Client: My target is a DUF4351 domain-containing protein from Gammaproteobacteria, possibly just one domain of it: MALFGYLIIRDPAVHSMLAERVISWTEEWKQDGILLGEAKTLRRLLNRRFGPLSEDIEGKISQATEQQLELWVDNFVDAKTLAEVSKS

My starting design is a 70-residue minibinder: SNSLSPSKRKVLIEILETAAEEYPEYKEEYNELIKAAKKEKISVKELAEIVKGRPFNHRIIMRIIERLLQ

Co-folded model of the target and the binder:
Amino acid sequence: MALFGYLIIRDPAVHSMLAERVISWTEEWKQDGILLGEAKTLRRLLNRRFGPLSEDIEGKISQATEQQLELWVDNFVDAKTLAEVSKS
Amino acid sequence: SNSLSPSKRKVLIEILETAAEEYPEYKEEYNELIKAAKKEKISVKELAEIVKGRPFNHRIIMRIIERLLQ
Repeated sequence: MALFGYLIIRDPAVHSMLAERVISWTEEWKQDGILLGEAKTLRRLLNRRFGPLSEDIEGKISQATEQQLELWVDNFVDAKTLAEVSKS
Repeated sequence: SNSLSPSKRKVLIEILETAAEEYPEYKEEYNELIKAAKKEKISVKELAEIVKGRPFNHRIIMRIIERLLQ
């Protein structure tokens, strides 16, 4: 038994190109969701330790790349202030 | 050192309390780990293995646990 989309596409090269596009879209969506989840978790951790976050910090978290989130998570472990978390 | 320092234990408890709030369906499991961490009965390595398959954002948790193991 074969999935509907696979039965329609009989050219192996076209089939491979479409499969790669579907995989790419799925991976992009997973990465966006993972990044949003990581930002949400960091935000909760910061709120628990430091209380309500300033608009500046909320903006930085919302725009953070994966590398920035990783840096800030590392800094969070020993940080005594919010400034220590967000320094580069 | 040979055990989880007081400051690292505090960070571990913060993470577990955050996880319990974020994933209420696992609240009792996280609360048991919190009790163990408060009594110095759990290694950070054992915690890492337990949380590895949970829905909490594993990469942030694992990253912090890696720092605690240093």

How does it sit?

Consultant: It has no reliably predicted position on the target. All structures and outcomes here are computed, with no experimental confirmation. Each variant builds on the best design so far, the template, and is compared with it.

Client: Do the binder substitutions E17→Q and H58→S weaken or strengthen its grip?

Consultant: They greatly strengthen the predicted grip, giving a new template. Q17, in helix 1, lies against target R48 and forms a backbone hydrogen bond with it. Loop residue S58 makes no lasting contact, though either substitution could be responsible.

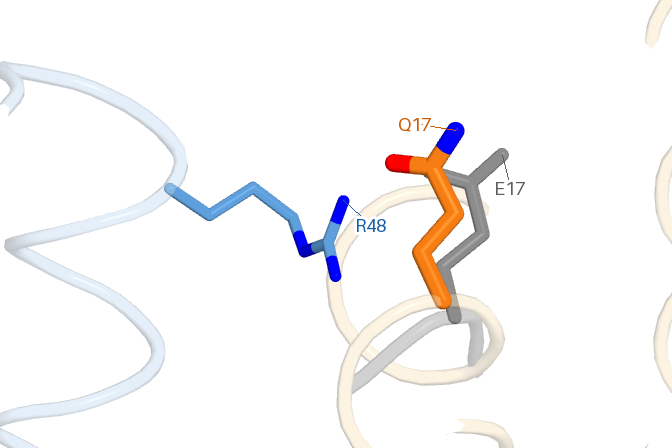
E17→Q beside target R48, with the old side chain gray, the new one orange and target residues blue. Each close-up shows one of several predicted models, with close polar atoms joined by dashes; the description keeps to bonds found in a majority of the models.

Client: Would I15→V, E32→R and I60→V make binding worse or better?

Consultant: Better, as modelled, and all three carry forward. In helix 4, the smaller V60 retains target E38, T41 and V73 but leaves L42. Position 15 still grazes target L45, and 32 stays outside the interface. Binder E22 gains a hydrogen bond to target T41, and binder E14 now rests on target R49, while binder R59 leaves target E70. Smaller side chains may let the helices settle differently.

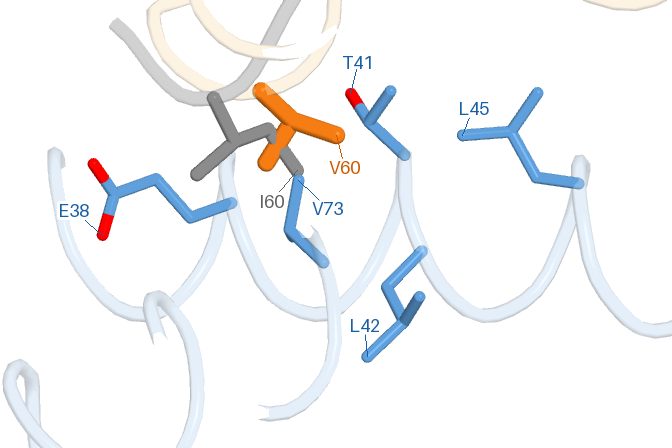
I60→V among target E38, T41, L42 and V73.

Client: Which binds more strongly, the template or a variant with E14→P and R67→T?

Consultant: The template, by a wide predicted margin. P14 loses the salt bridge to target R49, and binder Q17 loses its hydrogen bond to target R48. Proline may also distort helix 1. Position 67 still touches target V77.

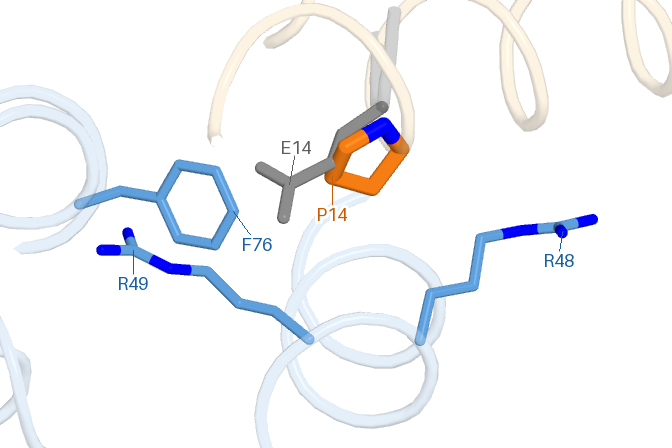
E14→P near target R48, R49 and F76.

Client: Do V15→I, Q17→D, S58→L and I64→F make a better or worse binder?

Consultant: A far worse one in prediction, with no dependable placement. In the template, I64 nestles against target V73, F76 and V77, and Q17 hydrogen-bonds to target R48. Phenylalanine might crowd that patch, or aspartate fall short of the arginine.

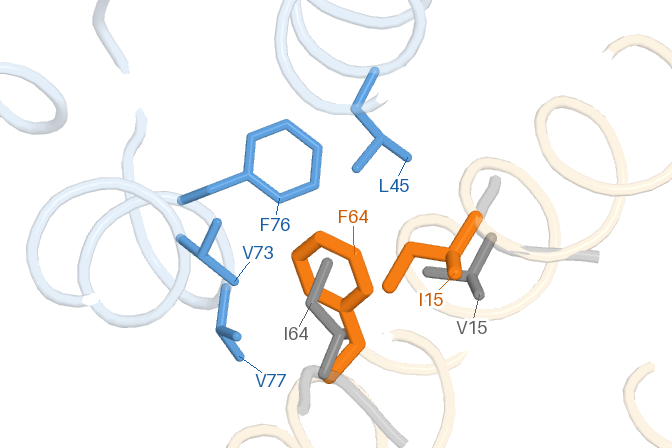
I64→F and V15→I laid onto the template's pose, near target L45, V73, F76 and V77.

Client: Do A36→L, G53→N, E66→R and R67→L loosen or tighten the grip?

Consultant: They tighten the modelled grip, and this becomes the template. L67 rests on target D74 as well as V77, a plausible partner for a nonpolar side chain. Binder E14 and R63 lose some packing. The other substitutions lack steady target contacts but may contribute indirectly.

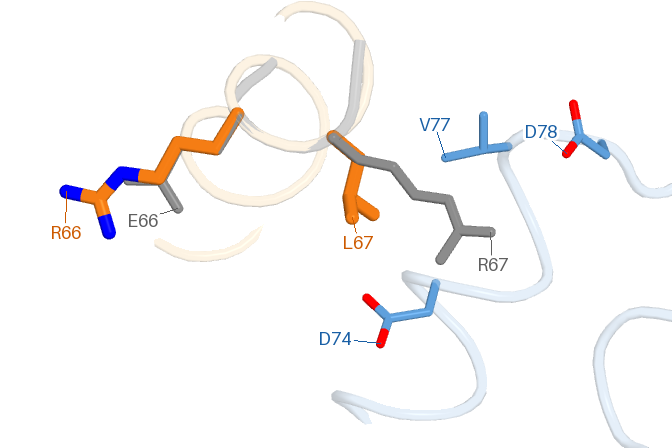
R67→L and E66→R near target D74, V77 and D78.

Client: Would binding be worse or better with E14→F and R63→H?

Consultant: Much worse, the prediction says, and the binder has no settled position. The substitutions remove the charges that paired with target R49 and D74, suggesting that one or both salt bridges anchor it.

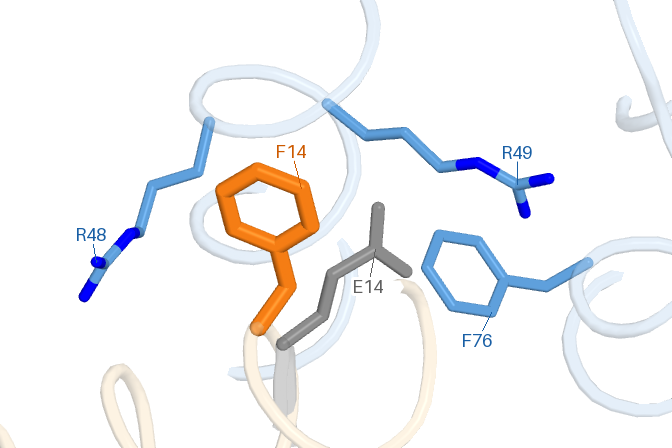
E14→F beside target R48, R49 and F76.

Client: How do E14→K, V60→T and L67→V rank against the template?

Consultant: The template is predicted to bind far more strongly, and the variant cannot be placed reliably. K14 would bring positive charge toward target R48 and R49, T60 a polar group toward target V73, and V67 less reach toward target D74 and V77. Any of these could hurt.

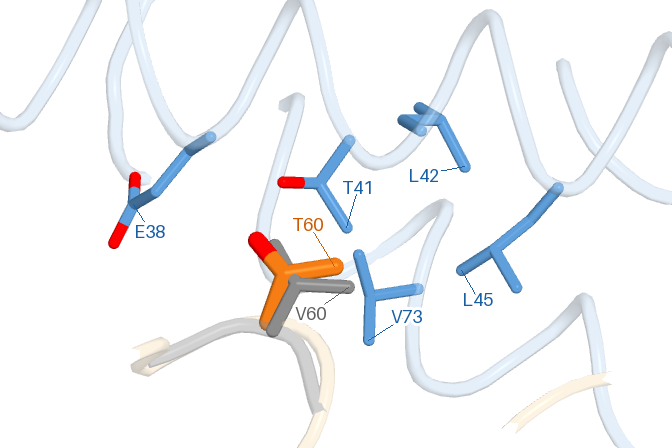
V60→T among target E38, T41 and V73.

Client: Is the binder better or worse with T18→Q and S58→T?

Consultant: Far worse, as computed. Q18 preserves threonine's contacts with target R44, L45 and R48. However, T58 only brushes target T41, where serine made a hydrogen bond, and binder E22 loses packing against target R44. These modest changes may not explain the whole drop.

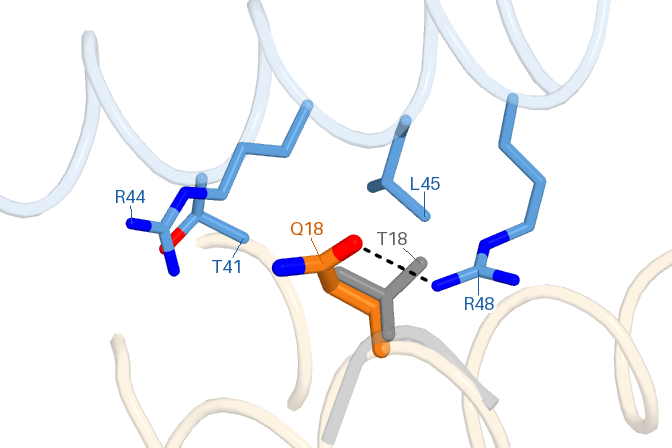
T18→Q beside target T41, R44, L45 and R48.

Client: Do E21→N, I64→L and L67→Y weaken or strengthen the hold?

Consultant: They sharply weaken the predicted hold. Neutral N21 gives up the salt bridge to target R48, L64 loses target F76, and Y67 loses target D74. Both charge pairing and shape fit seem to suffer.

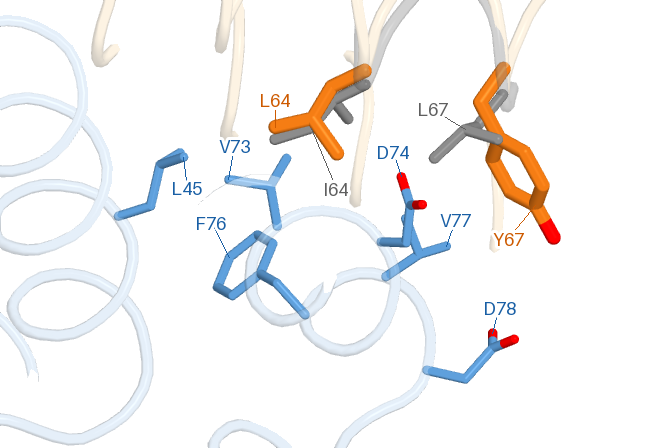
I64→L and L67→Y near target V73, D74, F76 and V77.

Client: Suppose the substitutions are E14→D, V15→A, E21→D and I61→F: worse or better?

Consultant: Predicted binding is much worse. D21 still pairs with target R48, A15 still skims target L45, and F61 keeps target T41. D14 loses the bridge to target R49, perhaps because aspartate is one carbon shorter than glutamate.

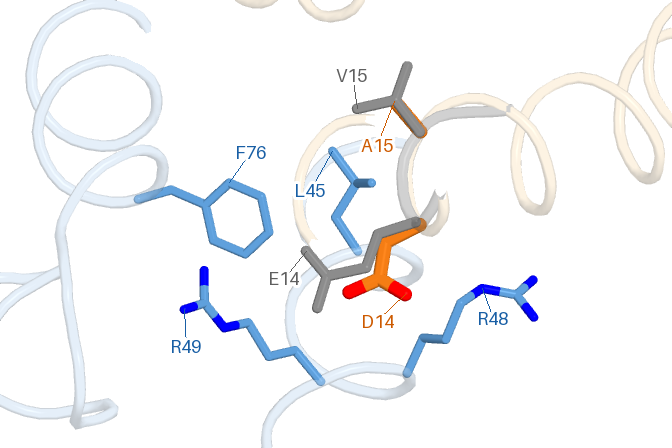
E14→D and V15→A near target L45, R48 and R49.

Client: Which holds more tightly, the template or T18→F with R63→S?

Consultant: The template, by far, in the prediction. F18 cannot make threonine's hydrogen bond to target R48, and S63 loses the salt bridge to target D74. The binder also shifts, possibly to accommodate the ring, and its E22 leaves target T41.

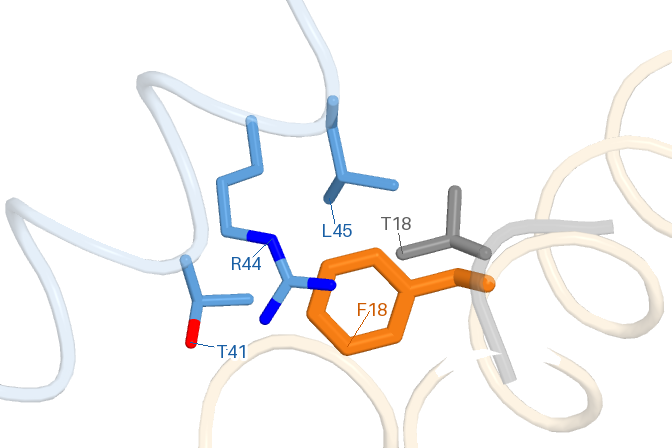
T18→F near target T41, R44 and L45, with the old binder laid onto the new pose.

Client: Do Y23→E and L67→N give a better or worse binder?

Consultant: A better one, as modelled, and it becomes the template. Loop position 23 has no steady target contact before or after. N67 keeps target V77 but leaves D74, while binder R63 gains a salt bridge to target E70. That pairing may explain the gain, though neither substitution is isolated.

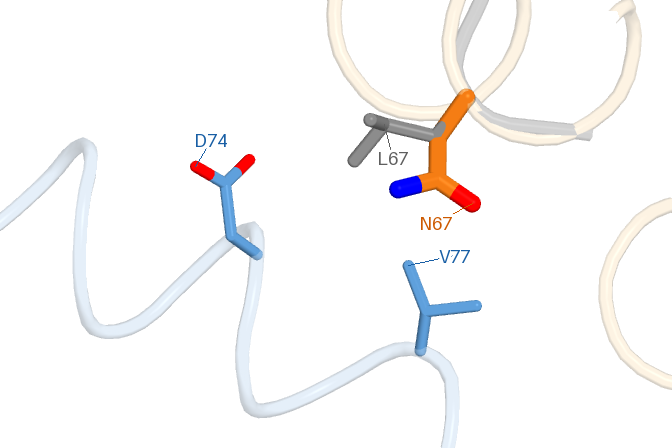
L67→N beside target D74 and V77.

Client: Is the grip weaker or stronger with K8→Q, K52→E and N67→L?

Consultant: Neither; the predicted grip is essentially unchanged, so the template stays. Positions 8 and 52 remain off the interface, and L67 touches target D74 instead of V77. This suggests asparagine has no clear advantage over leucine here.

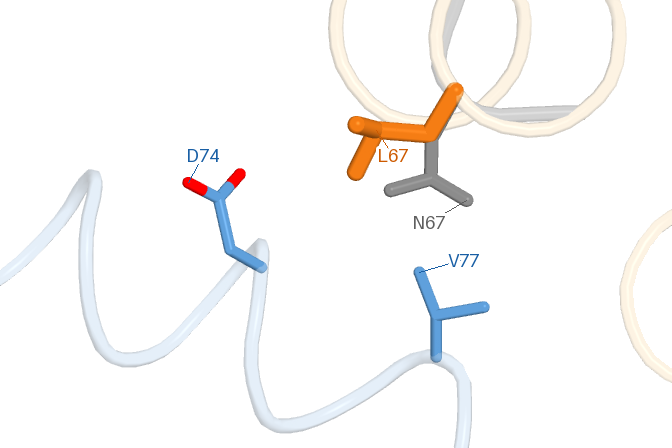
N67→L beside target D74 and V77.

Client: Would E14→D and E21→D alone worsen or improve binding?

Consultant: They greatly worsen predicted binding. D14 loses its bridge to target R49, and D21 pairs with target R48 but no longer R44. Binder R59 and R63 lose contacts too. With the charges unchanged, side-chain reach probably matters.

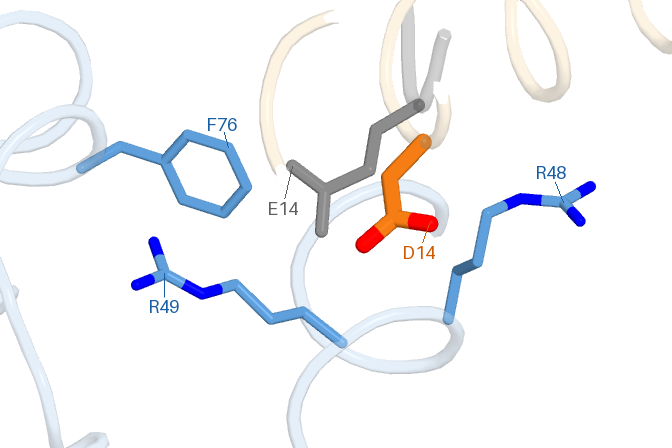
E14→D near target R48, R49 and F76.

Client: Rank E14→Q, Q17→L and R63→Y against the template.

Consultant: The template is expected to bind far more strongly. Q14 touches target R49 without a salt bridge, and L17 touches target R48 without a hydrogen bond. Y63 hydrogen-bonds to target D74, replacing bridges to both E70 and D74. Contact alone seems a poor substitute for these pairings.

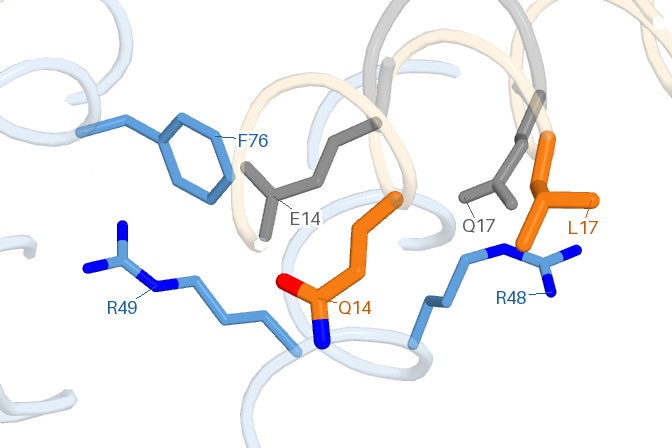
E14→Q and Q17→L beside target R48 and R49.

Client: Do S58→Q and I64→L leave a better or worse binder?

Consultant: A worse one, by prediction. Q58 gains a hydrogen bond to target T41, but L64 loses target V77 while keeping V73 and F76. Isoleucine's branching may fit this hydrophobic patch better.

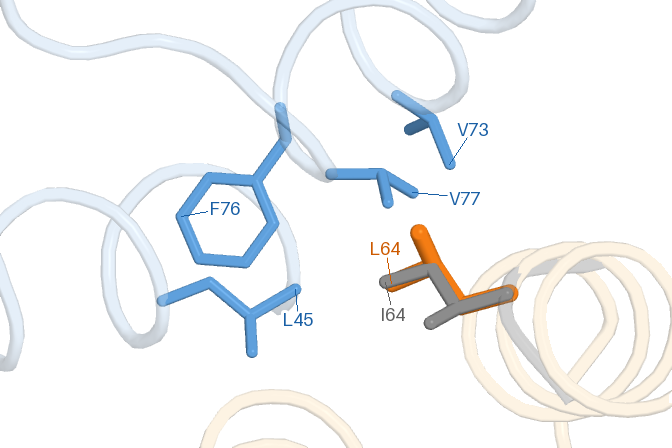
I64→L among target V73, F76 and V77.

Client: Do V11→I and E14→F weaken or strengthen the grip?

Consultant: They greatly weaken the computed grip. I11 only grazes target V77, where valine packed. F14 lies against target R48, R49 and F76 but cannot form a salt bridge, and binder R63 loses its bridge to target E70. The added packing apparently fails to compensate.

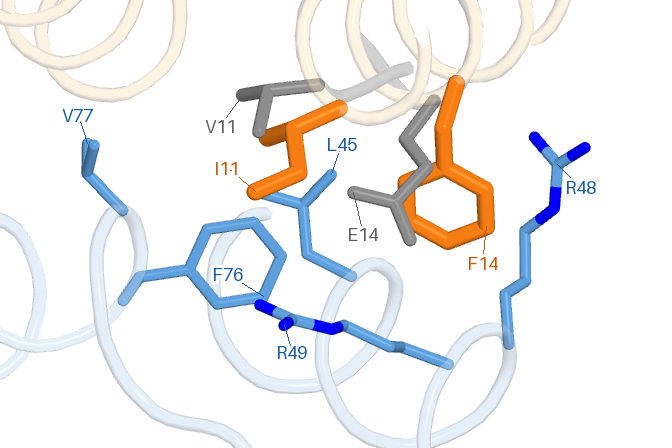
E14→F and V11→I near target R48, R49, F76 and V77.

Client: Which design is best overall?

Consultant: The template that gains Y23→E and L67→N: SNSLSPSKRKVLIEVLQTAAEEEPEYKEEYNRLIKLAKKEKISVKELAEIVKNRPFNSRVIMRIIRNLLQ

It also carries I15→V, E17→Q, E32→R, A36→L, G53→N, H58→S, I60→V and E66→R. Its interface is confidently modelled, and its predicted binding is far better than the starting design's.

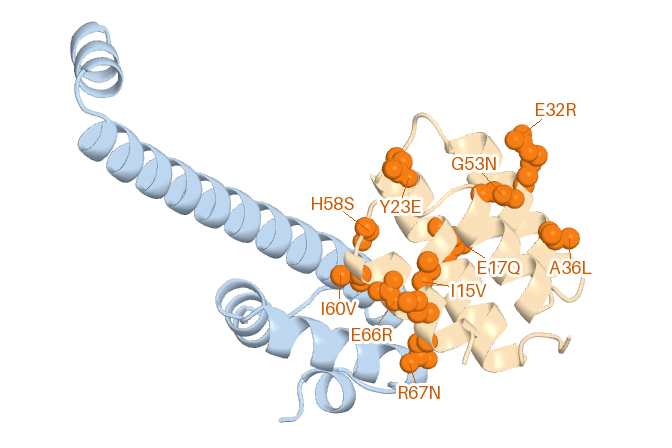
The final complex, with the target pale blue, the binder pale orange and side chains that differ from the start as orange spheres.

Client: What does this target want from a binder?

Consultant: The predictions favor two helices with complementary charges around a nonpolar center. On binder helix 1, glutamates at 14, 21 and 22 reach target R44, R48 and R49, while binder Q17 and T18 hydrogen-bond to target R48. On binder helix 4, R59 pairs with target E66, and R63 with target E70 and D74. Branched binder residues V11, V60, I61 and I64 cover target T41, V73, F76 and V77, and binder position 67 accepts asparagine or leucine.

The predictions disfavor shortening or neutralizing binder E14 and E21, replacing R63, enlarging T18 or reshaping I64. Those warnings come from combined substitutions, so each is an inference. The most consistent is to keep glutamate at 14, since every variant replacing it fares far worse.